Interviewer: The target is a phage gp6-like head-tail connector protein from Deferribacterales.

Target sequence: MDITVDELRQHIQPEDYDAVTGGDDTAAETFLENGRDRVKAVLTGYGVEYDESDTVIRLAVIKAALSELYSYSADWVTAESYRDEAASVLKPLAPAVYPEVASAAGSESWKGFD

Starting minibinder: MEIFRPLSREAKEKIYRNAPRKLRRLRESLREAERRYAESGSREDLREVMRLEALTEFAEEMTKEFQEVLEEDERRRQ

Structure prediction before any mutation:
Amino acid sequence: MDITVDELRQHIQPEDYDAVTGGDDTAAETFLENGRDRVKAVLTGYGVEYDESDTVIRLAVIKAALSELYSYSADWVTAESYRDEAASVLKPLAPAVYPEVASAAGSESWKGFD
Amino acid sequence: MEIFRPLSREAKEKIYRNAPRKLRRLRESLREAERRYAESGSREDLREVMRLEALTEFAEEMTKEFQEVLEEDERRRQ
């Protein structure tokens, strides 16, 4: 059961959607596909299979798509919020973390999604 | 490099021209966070500085891409 643009629209104020897309669903399809790509990359890193019918994965894709939409509207604080929400939704799917692994996380830059 | 194809022409003109102002506000927020951390030295304030640094870097890249799109669109109209 594929995620639709209609489903995406249900998670955003209509005026924000229209301001960015001009009412063109083709733009929204691109944001949705970019959201899918980002979630797939995270799940690949976790070793978890992408399943678009999974409620948790669907929610993460929608939030990642909204992050894309707000990034291109120069609303970067909102985009960050949706990015963080998508990451939070996916985090329970991550493999177990050993205590000493925490030091590895401190060696990378603070780049968003992953 | 087709990350900007989704946006309508009207959205590009309105949003992309306004992006430098939004970036300036974000840089001001980063400077404020840096001042707070300099005073407190707390991990929470350091975390906020690092968050705003990452966000500002992203916004700087986006603003640069927006400018390139505006310049490309101008060339295509001529």
């Amino acid at each position: 059961m594929d995620i639709t643009v209609d489903e995406l629209r249900q998670h955003i104020q209509p005026e924000d959607y229209d301001a960015v897309t001009g009412g063109d669903d083709t733009a929204a399809e691109t944001f949705l596909e970019n959201g899918r790509d980002r979630v797939k990359a995270v799940l690949t890193g976790y070793g978890v299979e992408y399943d678009e019918s999974d409620t948790v994965i669907r929610l993460a894709v929608i939030k990642a798509a909204l992050s894309e939409l707000y990034s291109y509207s120069a609303d970067w604080v909102t985009a960050e919020s949706y990015r963080d929400e998508a990451a939070s939704v996916l985090k329970p799917l991550a493999p177990a973390v050993y205590p000493e692994v925490a030091s590895a996380a401190g060696s990378e830059s603070w780049k968003g999604f992953d | 490099m087709e990350i900007f194809r989704p946006l309508s022409r009207e959205a590009k003109e309105k949003i992309y021209r306004n992006a430098p102002r939004k970036l300036r506000r974000l840089r001001e927020s980063l400077r404020e966070a840096e001042r707070r951390y300099a005073e407190s030295g707390s991990r929470e304030d350091l975390r906020e500085v690092m968050r705003l640094e990452a966000l500002t870097e992203f916004a700087e890249e986006m603003t640069k891409e927006f400018q390139e799109v505006l310049e490309e669109d101008e060339r295509r109209r001529q």

All structures and binding effects here are model predictions, with nothing measured.

Does the binder variant E2W/F66M/E74R gain or lose affinity compared with the start?

Designer: It is predicted to lose a great deal. The binder's F66 lies against the target's Y72, while its E2 and E74 have no stable contacts. The variant has no reliable docked position, and any of the three mutations could be responsible.

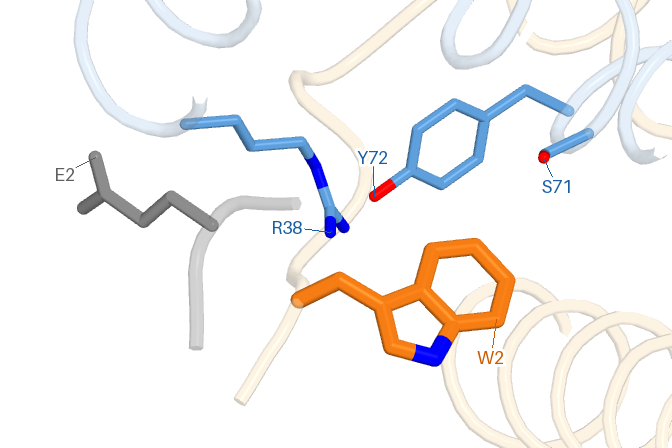
E2W overlaid on the earlier pose, with the old side chain gray, the new one orange and target R38, S71 and Y72 blue. Throughout, dashed lines are the polar contacts of just the one model drawn; the text counts only contacts that most of the models share.

Interviewer: What is the predicted consequence of S8L/L55E?

Designer: Decline, and a steep one. The binder's S8 only grazes the target, but L55 on helix 3 rests against target W76, V77 and E80. Glutamate there would put a charge beside greasy side chains and another acid, which may be why no clear complex forms.

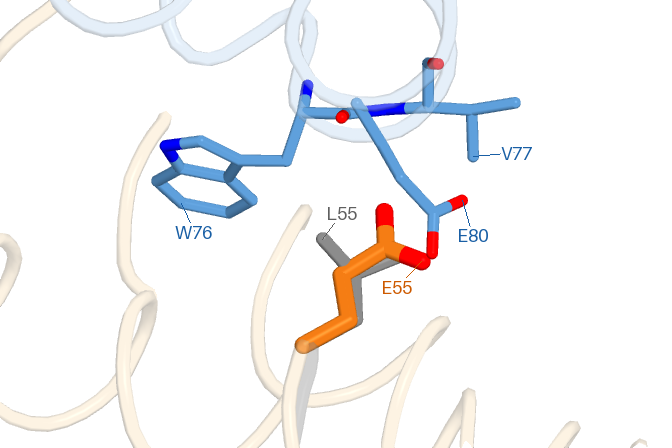
L55E overlaid on the earlier pose, with target W76, V77 and E80.

Interviewer: Is I15L/L55V positive, negative or null for affinity?

Designer: Strongly negative, by the prediction. The binder's I15, on helix 2, touches target V20 and S73. Both replacements stay hydrophobic, yet the docking becomes uncertain. Shape may matter here: valine is shorter than leucine and less comfortable in a helix.

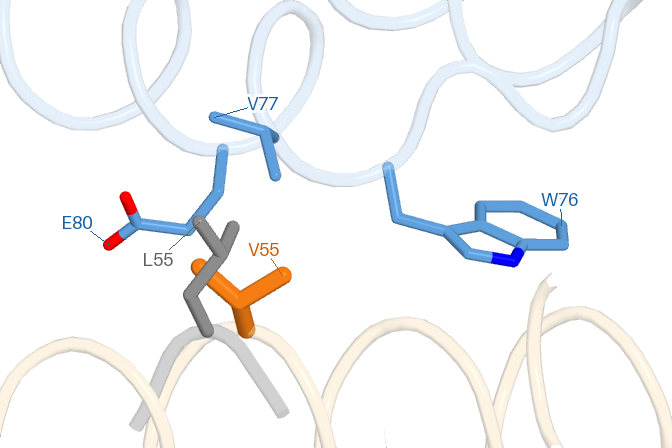
L55V with target W76, V77 and E80.

Interviewer: What is the net effect of S8L/L23F/F58V?

Designer: A large computed loss, with no dependable binding mode. The binder's S8 and L23 are marginal contacts, whereas its F58 covers target S71 and W76. Losing that ring is a plausible cause, though the bulkier residue at 23 could also disturb the binder.

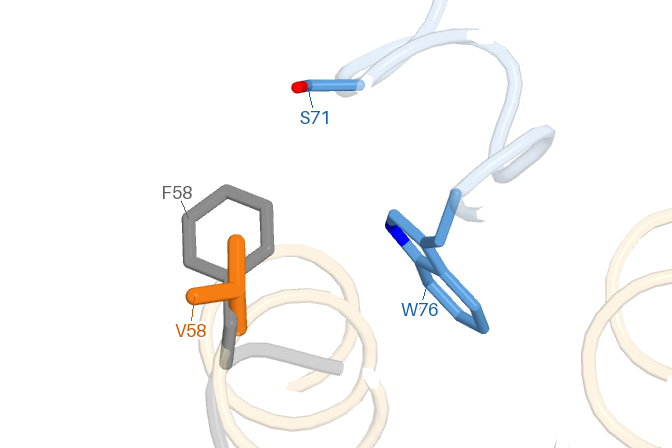
F58V overlaid on the earlier pose, with target S71 and W76.

Interviewer: Suppose I15P/A59S is introduced. Is binding predicted to drop?

Designer: Yes, sharply, and the model cannot place the binder convincingly. Proline probably disrupts helix 2 where it meets target V20 and S73. Serine also adds a polar group where the binder's A59 sits against target W76.

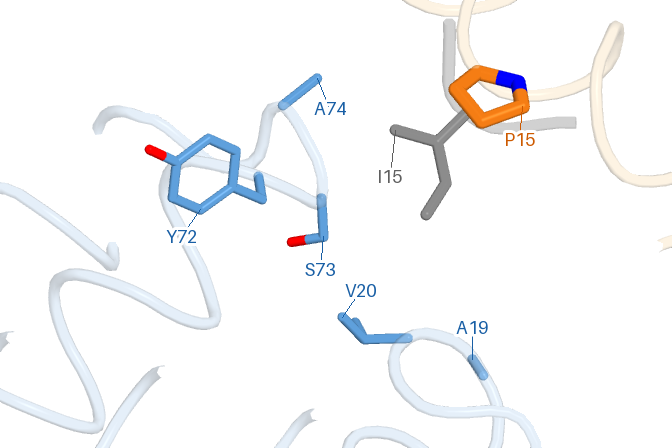
I15P overlaid on the earlier pose, with target V20, Y72 and S73.

Interviewer: Does L7F/K22R/R51P reduce affinity?

Designer: Yes, predicted affinity falls heavily. In the starting design, L7 touches target V20 and Y72, K22 touches target A74, and R51 forms a salt bridge with target E80. No trustworthy arrangement replaces these. Proline is a suspect, since it removes the charge and can kink helix 3.

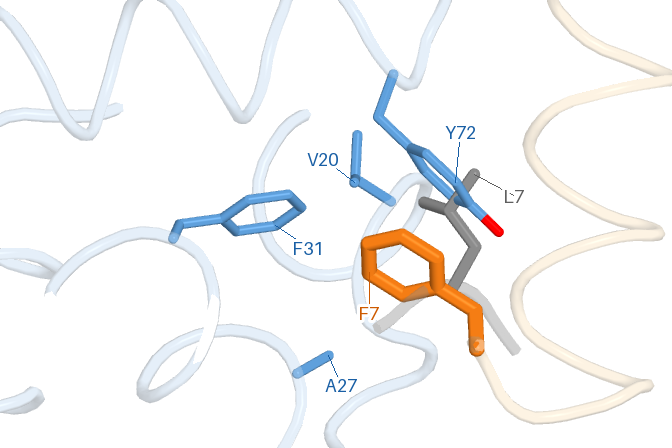
L7F with target V20, A27, F31 and Y72.

Interviewer: Does N18K/F58H gain or lose affinity?

Designer: It gains in the prediction, becoming the best design so far. The binder's N18 has no lasting contact, but lysine reaches the target's D75 for a salt bridge and hydrogen-bonds to its S73 backbone. Histidine at 58 trades phenylalanine's packing against target S71 and W76 for a hydrogen bond to S71 and contact with W110. Either mutation, or both, could supply the gain.

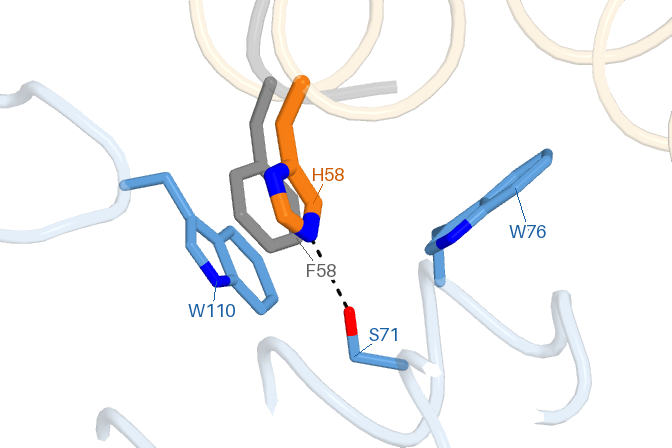
F58H with target S71, W76 and W110.

Interviewer: With those two carried forward, what is a verdict on K18Q/L26A?

Designer: Decline, predicted to be severe, with no settled complex. Glutamine cannot form the salt bridge from binder position 18 to target D75, and alanine removes most of the side chain that the binder's L26 lays against target W76. Both could cost binding.

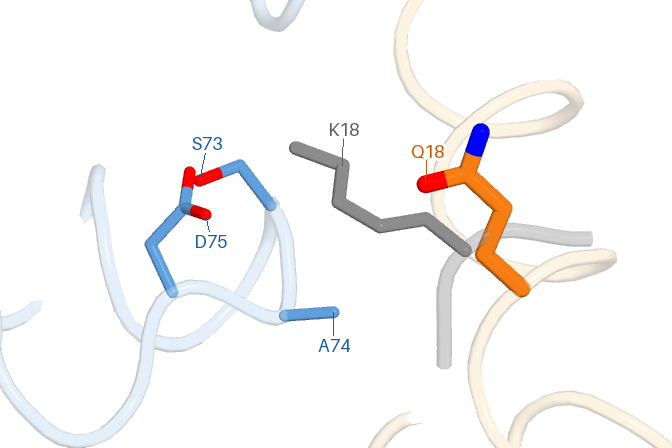
K18Q overlaid on the earlier pose, with target S73, A74 and D75.

Interviewer: How would you rate F4N/M62W?

Designer: Very negative, according to the model, which finds no convincing fit. The binder's F4 leans on target Y72, and its M62 nestles among target S71, Y72 and W76. Asparagine gives up an aromatic contact, while tryptophan may be too large for that space.

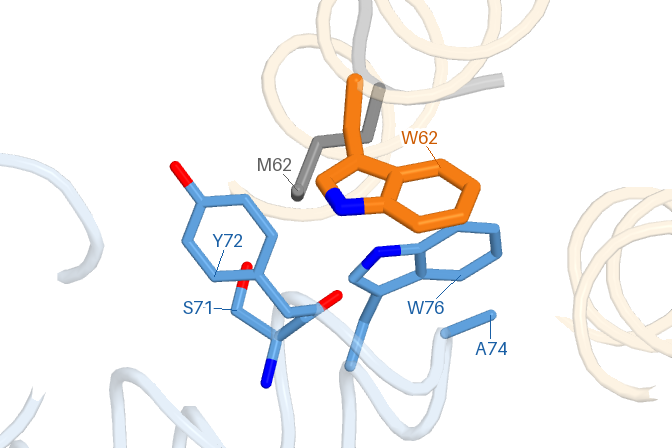
M62W with target S71, Y72 and W76.

Interviewer: What does K22R/R51M/T63A do to binding overall?

Designer: It brings a large predicted loss and an uncertain docking. Arginine keeps the charge with which the binder's K22 now pairs with target D75, and binder T63 only brushes target W76. Methionine at 51 cannot form the bridge to target E80, making it my leading suspect.

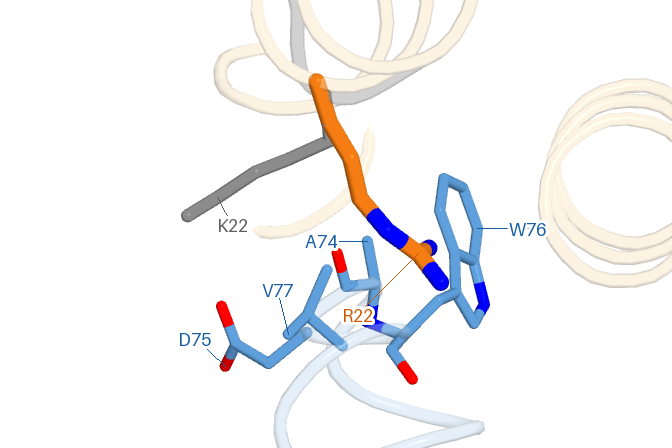
K22R overlaid on the earlier pose, with target D75 and W76.

Interviewer: With I3E/R51K, is binding predicted to drop?

Designer: Yes, a long way, leaving no reliable complex. Glutamate puts a charge where the binder's I3 meets target T30, F31 and Y72, a largely nonpolar patch. Lysine at 51 stays positive but may lack arginine's reach toward target E80. The effects cannot be separated.

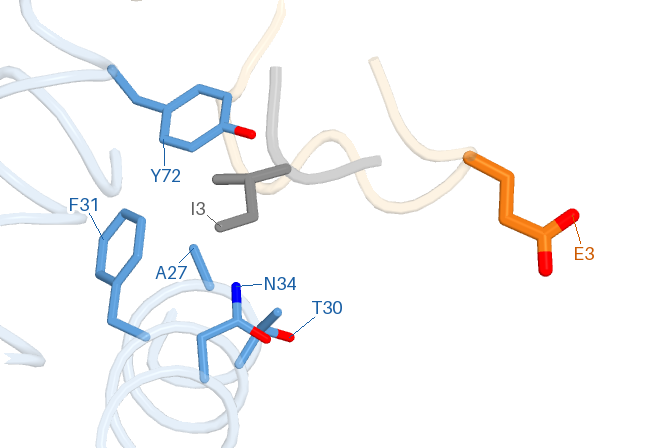
I3E overlaid on the earlier pose, with target T30, F31 and Y72.

Interviewer: Does K22E/F66M weaken binding?

Designer: No, predicted affinity seems steady, and the best design so far stands. Binder position 22 loses its bridge to target D75 but still touches W76. Methionine at 66 only skims target S71, Y72 and W76. Both the bridge and the phenylalanine ring appear dispensable here.

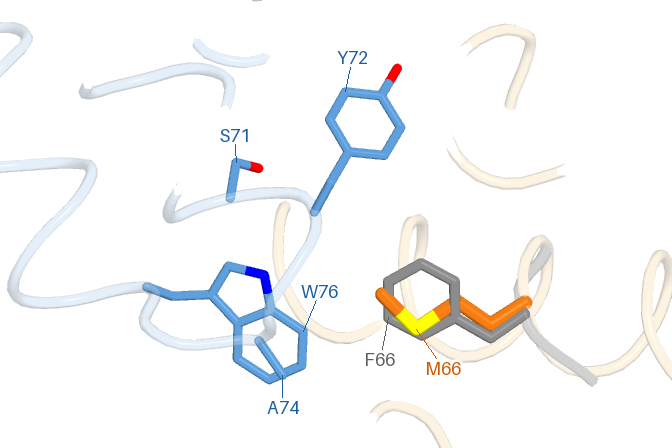
F66M with target S71, Y72 and W76.

Interviewer: Is affinity gained or lost with K22R/T63M?

Designer: Neither, as computed, so these are not kept. Arginine preserves lysine's contacts with target D75 and W76. Methionine at 63 sits more fully against target W76, while the binder's M1 loses target Y72. K22R is tolerated here, pointing toward its partner mutations in the earlier losses.

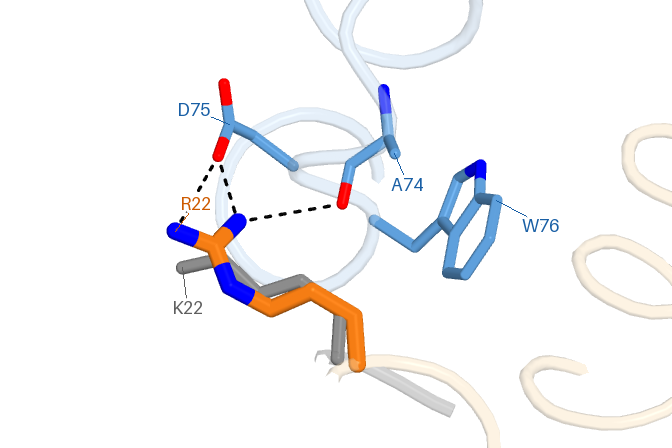
K22R with target A74, D75 and W76.

Interviewer: Can you sum up K18R/E34M?

Designer: Decline, a clear one in the model. Arginine at binder position 18 keeps the bridge to target D75 but loses the hydrogen bond to the S73 backbone. Binder position 34 makes no steady contact either way. Lysine's geometry may therefore matter beyond its charge.

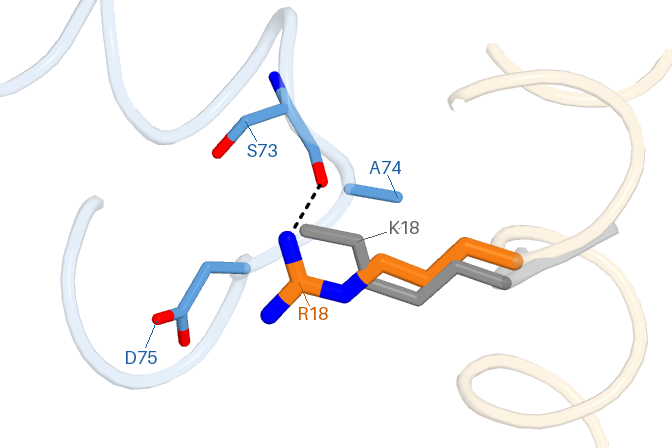
K18R with target S73, A74 and D75.

Interviewer: Is P6A/K22Q positive, negative or null?

Designer: Positive, most likely, and this predicted gain makes it the best design so far. Glutamine at binder position 22 exchanges the bridge to target D75 for a hydrogen bond to the A74 backbone, still touching W76. Neither residue at binder position 6 has a stable contact here, though alanine might steady helix 1.

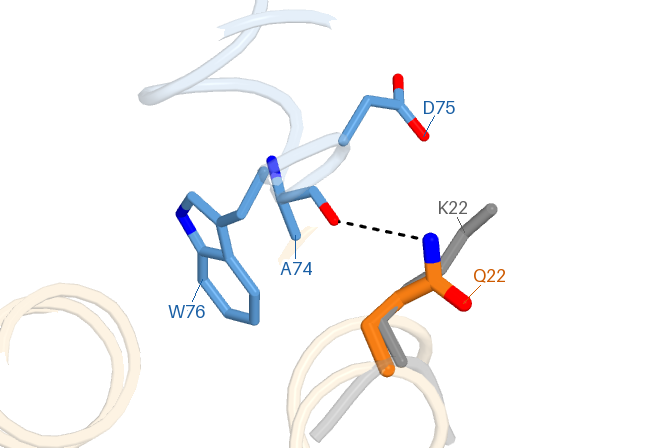
K22Q with target A74, D75 and W76.

Interviewer: Building on that, what is the net effect of I3S/E57R/T63F?

Designer: A net loss in predicted binding. Serine at binder position 3 keeps target F31 and Y72 but loses T30. Position 57 stays out of contact, and 63 no longer brushes target W76. The binder's K18 and Q22 also lose their contacts with target A74, suggesting a small shift across the interface.

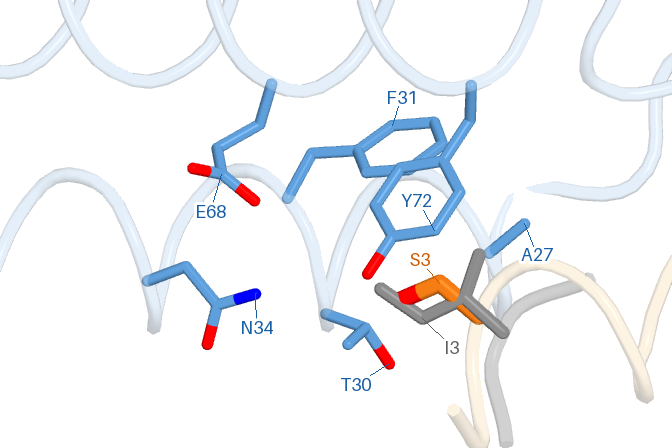
I3S with target T30, F31 and Y72.

Interviewer: Is P20L/R25E/M62Y expected to lower binding?

Designer: No, binding is predicted to rise, giving a new best design so far. Tyrosine at 62 meets the same target S71, Y72 and W76 as methionine, perhaps fitting the aromatic neighbors better. Binder positions 20 and 25 make no steady contacts, though removing proline could stabilize helix 2.

The binder's M1 gains a backbone hydrogen bond to target Y72, and its I3 reaches target A27. Meanwhile its L7, I15 and Q22 lose contacts with target V20, Y72 and A74, respectively. No single mutation can take the credit.

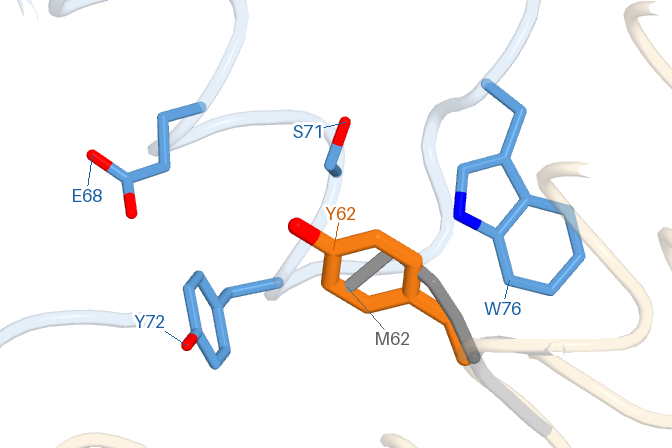
M62Y with target S71, Y72 and W76.

Interviewer: Does R51L/H58Y/F66M reduce affinity?

Designer: Yes, modelled affinity falls greatly, with no dependable pose. Leucine cannot bridge to target E80, and tyrosine may crowd the site where the binder's H58 meets target S71 and W110. F66M, beside target Y72, was tolerated earlier, so I suspect the other two.

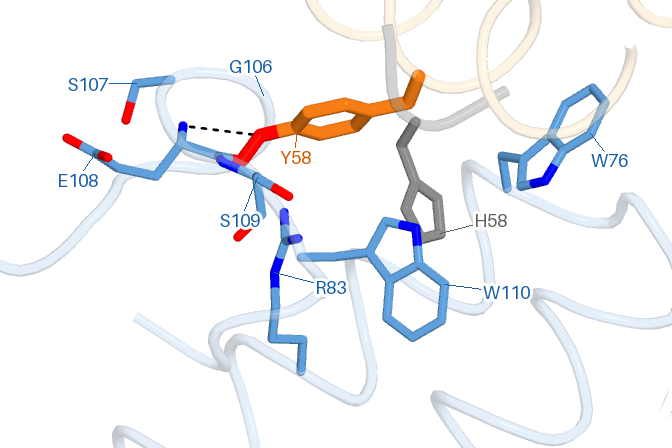
H58Y with target W76, S107 and W110.

Interviewer: Which design comes out best overall?

Designer: The one carrying P6A/N18K/P20L/K22Q/R25E/F58H/M62Y. It has a confidently modelled interface and is predicted to bind far better than the start.

Its sequence: MEIFRALSREAKEKIYRKALRQLRELRESLREAERRYAESGSREDLREVMRLEALTEHAEEYTKEFQEVLEEDERRRQ

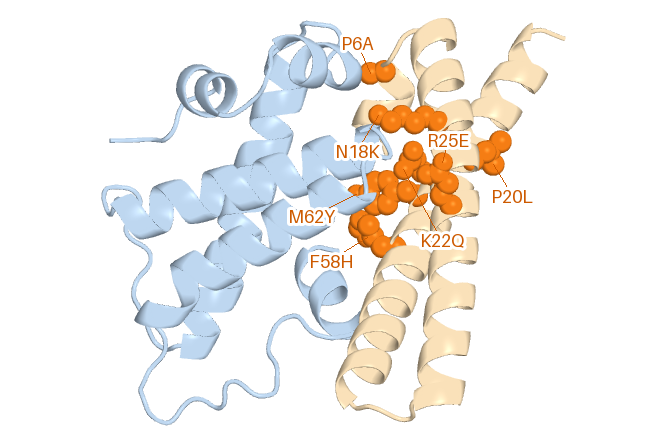
The final complex, with the target pale blue, the binder pale orange and side chains that differ from the start as orange spheres.

Interviewer: What does this target want from a binder?

Designer: The predictions favor nonpolar cover for the target's Y72 and W76. Binder I3, F4 and F66 gather around the first, L55 and A59 meet the second, and Y62 spans both.

Around that core, they favor well-placed polar groups: binder K18 for the target's D75 and S73 backbone, H58 for its S71, and R51 for its E80. Every variant replacing R51 fares much worse, although each carries other mutations too. Binder position 22 is more forgiving, with glutamine in the best design, and 66 can accept methionine.

The predictions argue against prolines within the contacting helices, polar or charged replacements at binder positions 3, 4 and 55, shrinking 55, and tryptophan at 62. Because the mutations come in groups, these individual preferences remain inferences.